# Interface mutations in an antibody Fv against a polyketide synthase carrier domain

The target is the carrier domain of probable polyketide synthase 17 from Dictyostelium discoideum.

Target sequence: GDSGSTQAKVISTISELLSIHPSKLNLDTRLKDYGIDSLLTVQLKNWIDKEFTKNLFTHLQLSSSSINSIIQRISSKS

Starting Fv, numbered sequentially along each chain: VH: QVQLVQSGAEVKKPGSSVKVSCKASGYNFTYSFISWVRQAPGQGLEYLGIILPLSDTTNYNEKFKGRVTITADKSTSTAYMELSSLRSEDTAVYYCARLPGSSKFRPPEDPVWGQGTMVTVSS VL: DVVMTQSPLSLPVTLGQPASISCRSSQSLDDGYGYDDLYWFQQRPGQSPRRLIYKASNRDSGVPDRFSGSGSGTDFTLKISRVEAEDVGVYYCMQNLNLQQTFGQGTKLEIK

Backbone model:
């Protein structure tokens, strides 16, 4: 698939959800280390389910993932 | 400045429907939940439902499921709440409210409520 | 359904004195992410509600530091260290677990 487009979409969406400029995101930091709450986790999971693959992550898996591992998992399923 | 501006007051007959609009400005509408809450005269706050414009994900209070429909139009940054089969006990002020998520690095954002829309249901 | 119970429902307070409002939930509000998903709102007469406290203990921007939230699990408290005239209104707690918001009955704070 188009992994560059997936990367751009995921980074942009997470940047907006966390209110962190993309240039300041550490792509290997787990989302829970950003202190993501249940509401932001639900937002991100619902978006991934709609945009990519349904139920690719549980909420716990998603919060424990880094941005890079999220991109990698989405790309391996497409 | 963050604002939610609602449509004007409505007078409705029992059995009809009402659709209230909630136009957002001053933030990225797509990335925050919009919640709908009502308040009957002299009463407390009662939740109706919620929408995330990003994914069009909705969740409804079971009490109103089947009568309430919440939608969002990202192109106009406007959320809508439609309540059908109106009864006199639906007379209330209806509010939309922004419910942003939080994280360690998310700056504090004003959770804002619309000004309210009075819906009066009378024969 | 998560039931939110506030006490007292009516709270007359002398200016300058402290006030305390209790909120109890029928089940734990721990969201599994290190937060208690409990919020406090103020509704002044004739106005829309305004959020004061998010995630049990965090003051929103612009909220005076005389307001504080505390508690965890099922028992939460809103305190006002010194009540001022502009604090008159109705105070609500709210939980938001699983996107199923429920509100307490409200506590009417009045200056006596």
């Amino acid at each position: 698939g188009d992994s560059g487009s997936t990367q751009a979409k995921v980074i942009s969406t997470i940047s907006e959800l966390l209110s962190i400029h993309p240039s300041k995101l550490n792509l290997d930091t787990r989302l829970k280390d950003y202190g993501i709450d249940s509401l932001l986790t639900v937002q991100l999971k619902n978006w991934i389910d709609k945009e990519f693959t349904k139920n690719l992550f549980t909420h716990l898996q998603l919060s424990s993932s880094s941005i890079n591992s999220i991109i990698q998992r989405i790309s391996s399923k497409s | 400045q963050v604002q939610l501006v609602q449509s004007g007051a409505e007078v409705k007959k029992p059995g009809s429907s009402v659709k209230v609009s909630c136009k957002a400005s001053g933030y990225n509408f797509t990335y925050s939940f919009i919640s709908w809450v009502r308040q009957a005269p002299g009463q407390g706050l009662e939740y109706l439902g919620i929408i995330l414009p990003l994914s069009d994900t909705t969740n409804y209070n079971e009490k109103f499921k089947g009568r309430v429909t919440i939608t969002a139009d990202k192109s106009t940054s406007t959320a809508y709440m439609e309540l059908s089969s109106l009864r006199s006990e639906d007379t209330a002020v209806y509010y939309c409210a922004r419910l942003p998520g939080s994280s360690k690095f998310r700056p504090p954002e004003d959770p804002v409520w619309g000004q309210g829309t009075m819906v009066t249901v009378s024969s | 359904d998560v039931v939110m119970t506030q006490s007292p429902l009516s709270l007359p307070v002398t200016l300058g004195q402290p006030a305390s409002i209790s909120c109890r939930s029928s089940q734990s509000l721990d969201d599994g992410y290190g937060y208690d998903d409990l919020y406090w709102f103020q509704q002044r007469p004739g106005q829309s509600p305004r959020r004061l406290i998010y995630k049990a203990s965090n003051r929103d921007s612009g909220v005076p530091d005389r307001f504080s939230g505390s508690g965890s699990g099922t028992d939460f408290t809103l305190k006002i260290s010194r009540v001022e005239a502009e604090d008159v209104g109705v105070y609500y707690c709210m939980q938001n677990l699983n996107l199923q918001q429920t509100f307490g009955q409200g506590t009417k704070l009045e200056i006596k």

All structures and binding effects described here are computed predictions rather than measurements.

## VH K104S and VH P107T

VH Lys104 lies against target Tyr34, their backbones hydrogen-bonded, while VH Pro107 grazes target Ser19. With serine and threonine in their places, computed binding drops sharply, and the starting design remains the baseline. The candidate has no reliable modelled pose, so contacts cannot explain the drop or assign it to either mutation.

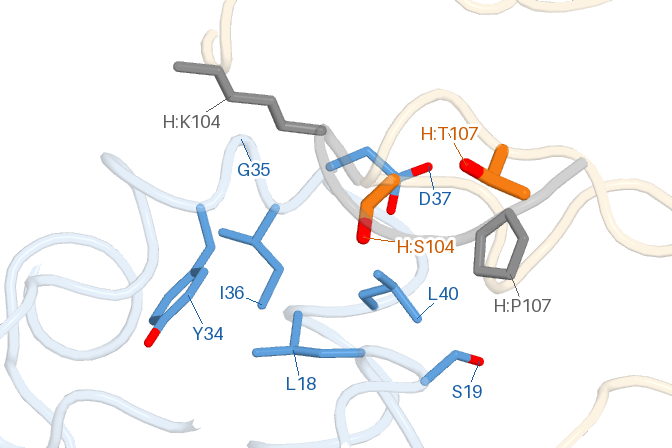
VH K104S and P107T overlaid on the baseline pose near target Ser19 and Tyr34, with old side chains gray, new ones orange and target residues blue. Here and below, any dashes link polar atoms that lie close in one sampled model; the text counts only contacts that most of the models share.

## VH G101N and VH F105Y

VH Gly101 only brushes target Asp37, Leu39, Leu40 and Gln43; VH Phe105 rests on target Ile20 and Tyr34. Changing them to asparagine and tyrosine is expected to help, and both mutations enter the baseline.

VH Asn101 hydrogen-bonds to target Gln43, and VH Tyr105 preserves the aromatic packing. Among other shifts, VH Leu54 reaches target Leu17, while VH Ser102 loses its backbone hydrogen bonding with target Asp37. The added amide may contribute, but neither mutation is tested alone.

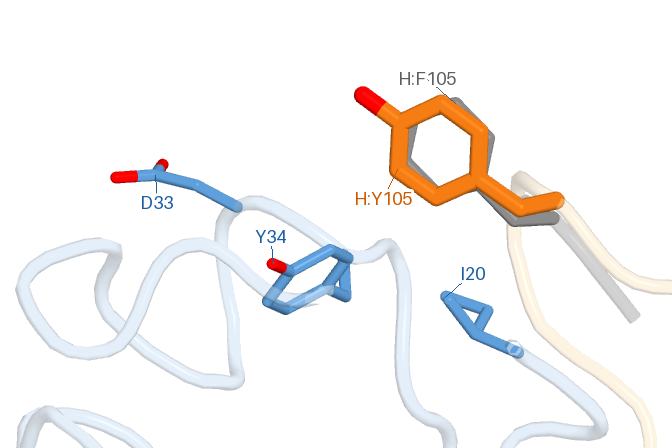
VH F105Y beside target Ile20, Asp33 and Tyr34.

## VL D37M

VL Asp37 makes marginal contact with target Ser38 and Leu39. The methionine candidate is predicted to bind better and becomes the baseline. VL Met37 packs against target Asp37 and Leu39, although VH Phe33 loses the latter contact. A flexible, nonpolar side chain probably suits the leucine and may relieve repulsion between the aspartates.

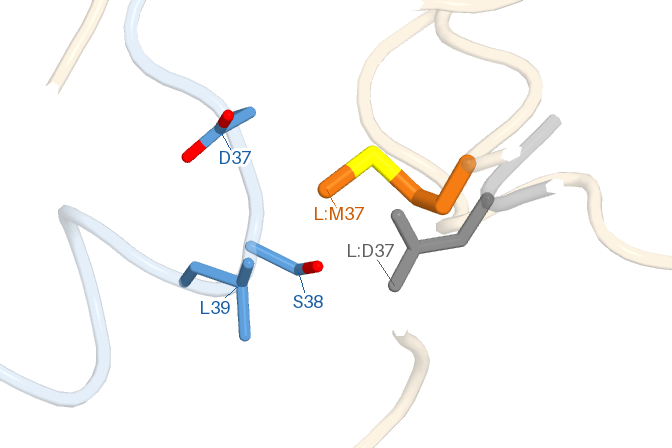
VL D37M with target Asp37, Ser38 and Leu39.

## VH Y31L

VH Tyr31 spans Thr13, Glu16 and Leu17 on a target helix. Leucine here is far inferior by the score. It keeps target Glu16 and Leu17 but misses Thr13, suggesting that it covers too little of the helix. VH Lys74 also approaches the like-charged target Lys50, and VH Lys104 loses its backbone bond to target Tyr34.

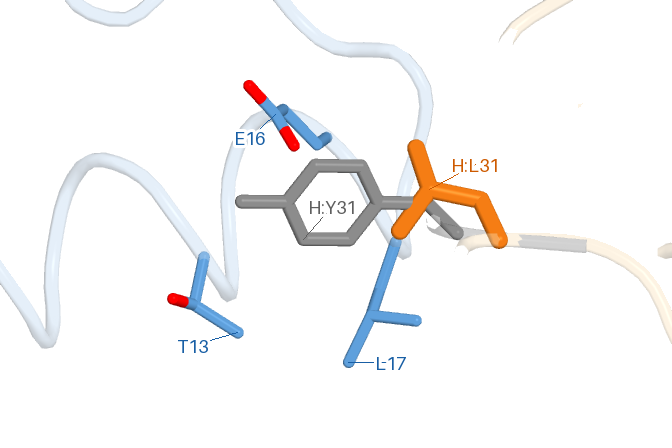
VH Y31L beside target Thr13, Glu16 and Leu17.

## VH N101I

In the baseline, VH Asn101 hydrogen-bonds to target Gln43 and the backbone of target Leu17. Computed binding goes down with isoleucine. The new side chain trades those bonds for packing against target Leu17 and Leu40, and its branched, nonpolar bulk may fit this partly polar site poorly.

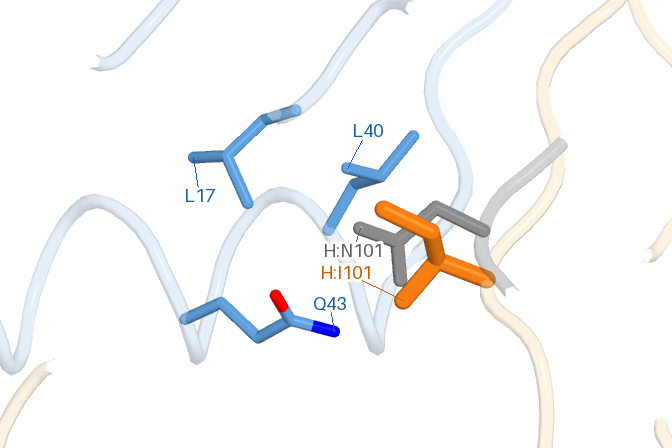
VH N101I among target Leu17, Leu40 and Gln43.

## VH S55R and VL Y33R

VH Ser55 contacts target Asn46 and makes a backbone hydrogen bond with target Lys50. VL Tyr33 covers target Asp37, Ser38, Thr41 and Ser63. Arginine at both positions is expected to hurt greatly. The complex cannot be modelled with confidence, so lost ring packing and repulsion from target Lys50 are only possible explanations.

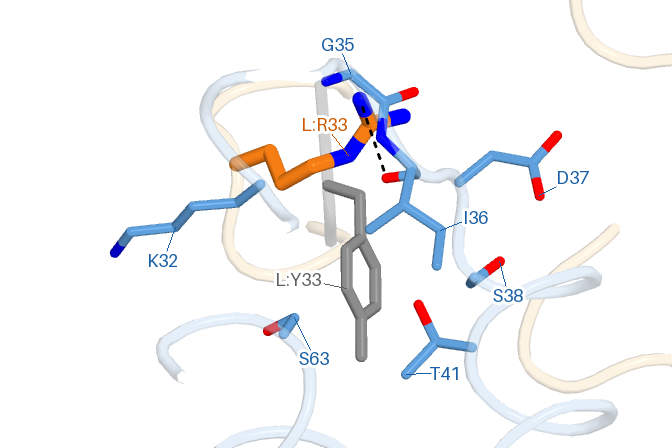
VL Y33R near target Asp37, Ser38, Thr41 and Ser63.

## VH N101S and VH S102G

Serine replaces VH Asn101, which bonds to target Leu17 and Gln43, and glycine replaces VH Ser102, which skims target Gly35, Asp37 and Leu40. Computed binding is essentially unchanged, and the baseline stands. Both new residues scarcely reach the target, and VH Lys104 loses its backbone bond. The asparagine's hydrogen bonds thus appear dispensable, at least with a small replacement next to glycine.

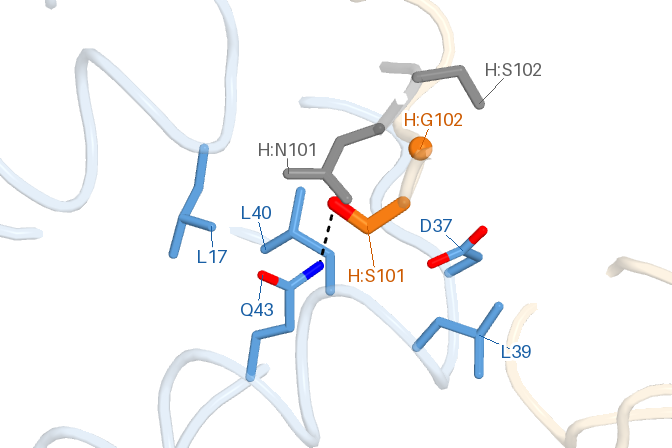
VH N101S and S102G with target Leu17, Asp37, Leu39 and Gln43.

## VH Y31H

Histidine takes the place of VH Tyr31, which lies along target Thr13, Glu16 and Leu17. This candidate is predicted to bind worse. As with leucine, contact with target Thr13 disappears and VH Lys74 nears target Lys50. The milder penalty suggests that a smaller aromatic ring partly substitutes for tyrosine.

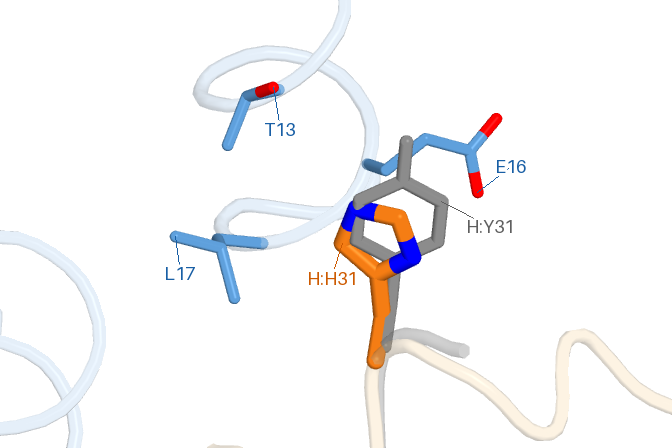
VH Y31H beside target Thr13, Glu16 and Leu17.

## VH R106H and VL M37Y

VH Arg106 leans on target Ser19, and VL Met37 on target Asp37 and Leu39. Substituting histidine and tyrosine, respectively, sends computed binding far down. No dependable pose emerges. A rigid ring might crowd the methionine's site, but the cause is unresolved.

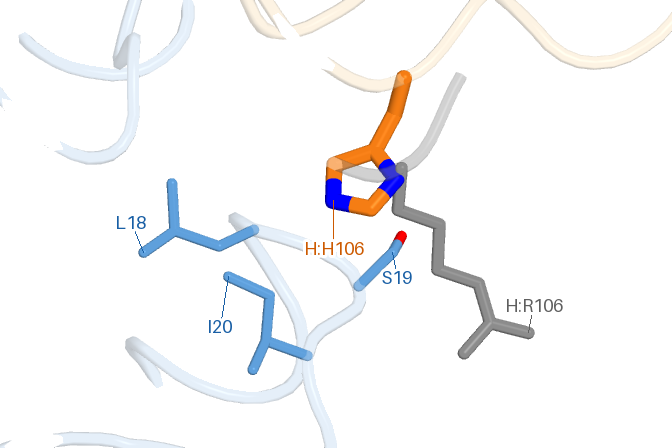
VH R106H near target Leu18, Ser19 and Ile20.

## VH S103W and VL Y35T

VH Ser103 lightly touches target Leu18, Tyr34 and Gly35. VL Tyr35 sits against target Gly35 and Asp37, hydrogen-bonding to the glycine backbone. The candidate with tryptophan and threonine at these positions is inferior by the score.

VH Trp103 bonds to the target Leu18 backbone and packs against target Leu18, Ile20 and Tyr34. However, VL Thr35 hardly reaches target Asp37, and VH Lys104 loses its backbone bond. These losses plausibly outweigh the new packing.

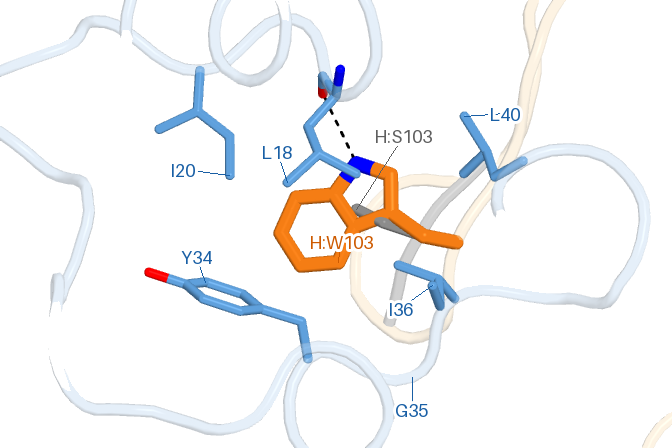
VH S103W with target Leu18, Ile20 and Tyr34.

## VH L54P

VH Leu54 bridges the hydrophobic target residues Leu17 and Trp47. With proline, the Fv is predicted to bind much worse. Of that pair, only Trp47 stays in contact. Despite some gains nearby, VH Asp56 loses its salt bridge to target Lys50, and VH Phe33 and Asn101 release target Gln43. Proline's constrained backbone probably distorts CDR-H2.

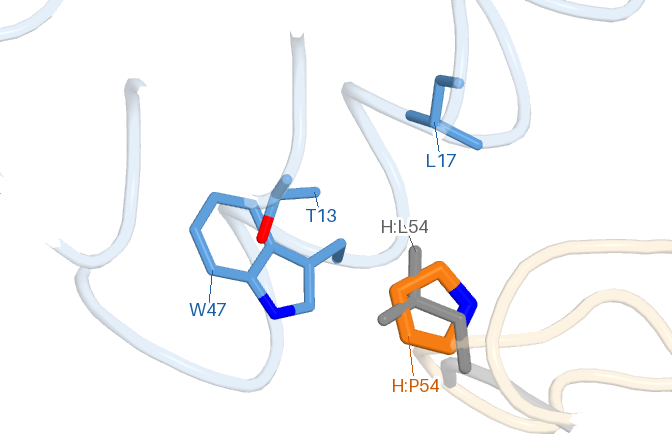
VH L54P beside target Leu17 and Trp47.

## VH L54T

Threonine replaces the same VH leucine between target Leu17 and Trp47. The mutation is expected to hurt, though less than proline. It likewise retains only target Trp47, and VH Asn101 switches its bond from target Gln43 to Asp37. Both replacements seem to lack leucine's nonpolar reach.

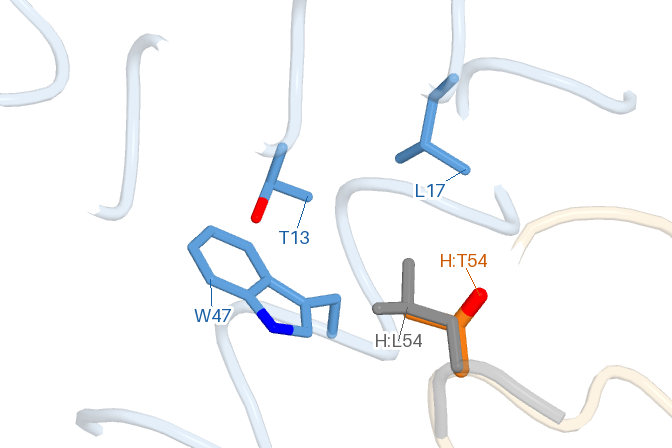
VH L54T beside target Leu17 and Trp47.

## VH F33Y and VL N96I

VH Phe33 rests against target Gln43, while VL Asn96 just meets target Leu39. With tyrosine and isoleucine, respectively, computed binding goes up, and both mutations join the baseline.

VH Tyr33 keeps the target Gln43 contact and hydrogen-bonds to the target Leu39 backbone. VH Tyr33, VL Ile96 and VH Leu99 all pack around that leucine, and VH Glu109 gains a bond to target Ser19. Better enclosure of the leucine is a likely reason, though the mutations' shares cannot be separated.

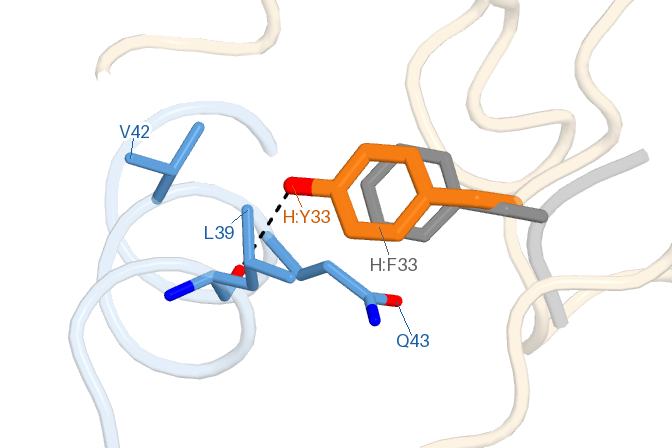
VH F33Y with target Leu39, Val42 and Gln43.

## VH N101R

VH Asn101 still links the target Leu17 backbone and target Gln43. Arginine here is inferior to the updated baseline by the score. It bonds instead to the target Glu16 backbone, and the new VH Leu99 and Glu109 contacts vanish. Given the isoleucine and serine results, excess bulk seems a likelier cause than the missing asparagine bonds alone.

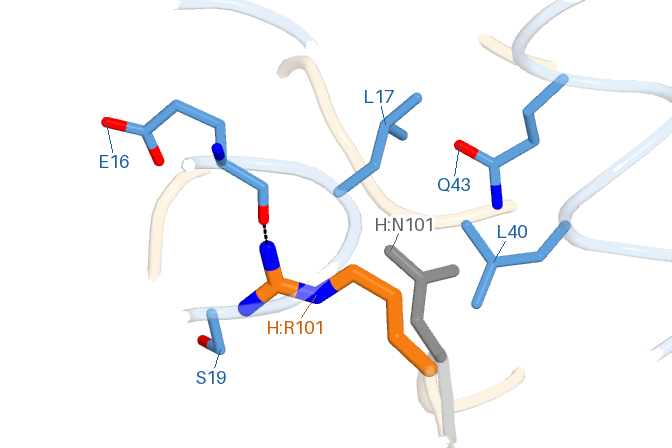
VH N101R among target Glu16, Leu17 and Gln43.

## VH Y31S and VL Y39I

VH Tyr31 covers target Thr13, Glu16 and Leu17, whereas VL Tyr39 only grazes target Leu39. Changing them to serine and isoleucine is expected to hurt severely. The pose is too uncertain to interpret. The result agrees with the other VH Tyr31 replacements, but the VL mutation may also contribute.

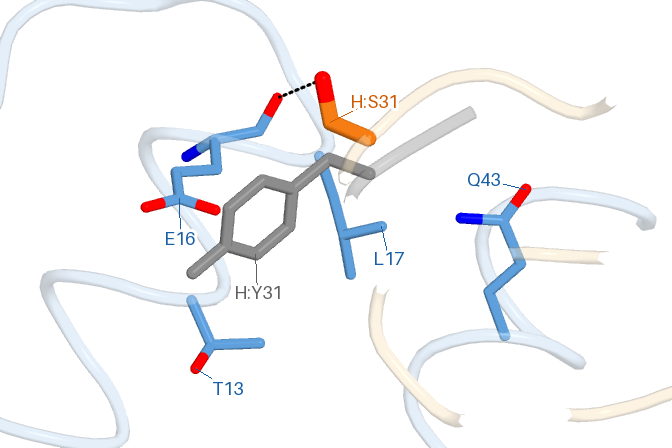
VH Y31S near target Thr13, Glu16, Leu17 and Gln43.

## VH F33Y, G101N and F105Y with VL D37M and N96I

The best design overall carries these mutations. It has a confidently modelled interface and is predicted to bind far better than the starting Fv.

Final sequence: VH: QVQLVQSGAEVKKPGSSVKVSCKASGYNFTYSYISWVRQAPGQGLEYLGIILPLSDTTNYNEKFKGRVTITADKSTSTAYMELSSLRSEDTAVYYCARLPNSSKYRPPEDPVWGQGTMVTVSS VL: DVVMTQSPLSLPVTLGQPASISCRSSQSLDDGYGYDMLYWFQQRPGQSPRRLIYKASNRDSGVPDRFSGSGSGTDFTLKISRVEAEDVGVYYCMQILNLQQTFGQGTKLEIK

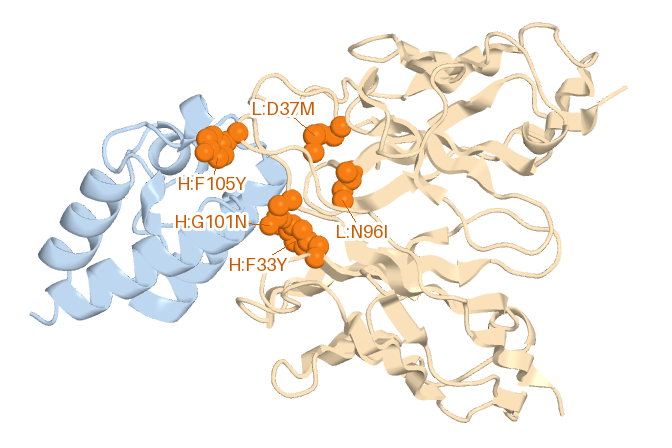
The final complex, with the target pale blue, the binder pale orange and side chains that differ from the start as orange spheres.

The predictions favor nonpolar packing around target Leu39, supplied by VL Met37, VL Ile96 and VH Leu99, with VH Tyr33 adding a backbone hydrogen bond. They prefer a large aromatic residue, VH Tyr31, along target Thr13, Glu16 and Leu17, and an aliphatic one, VH Leu54, beside target Trp47. VH position 101 suits a compact polar residue: asparagine, or serine when glycine follows.

Around target residues 34 to 38, the modelled interface uses the VH Lys104 backbone, a salt bridge from VL Lys55 to target Asp37, and the rings of VH Tyr105, VL Tyr33 and VL Tyr35, although none is tested alone. The predictions disfavor shrinking VH Tyr31, placing proline or threonine at VH position 54, enlarging VH Asn101, and leaving aspartate at VL position 37, near the target's own Asp37.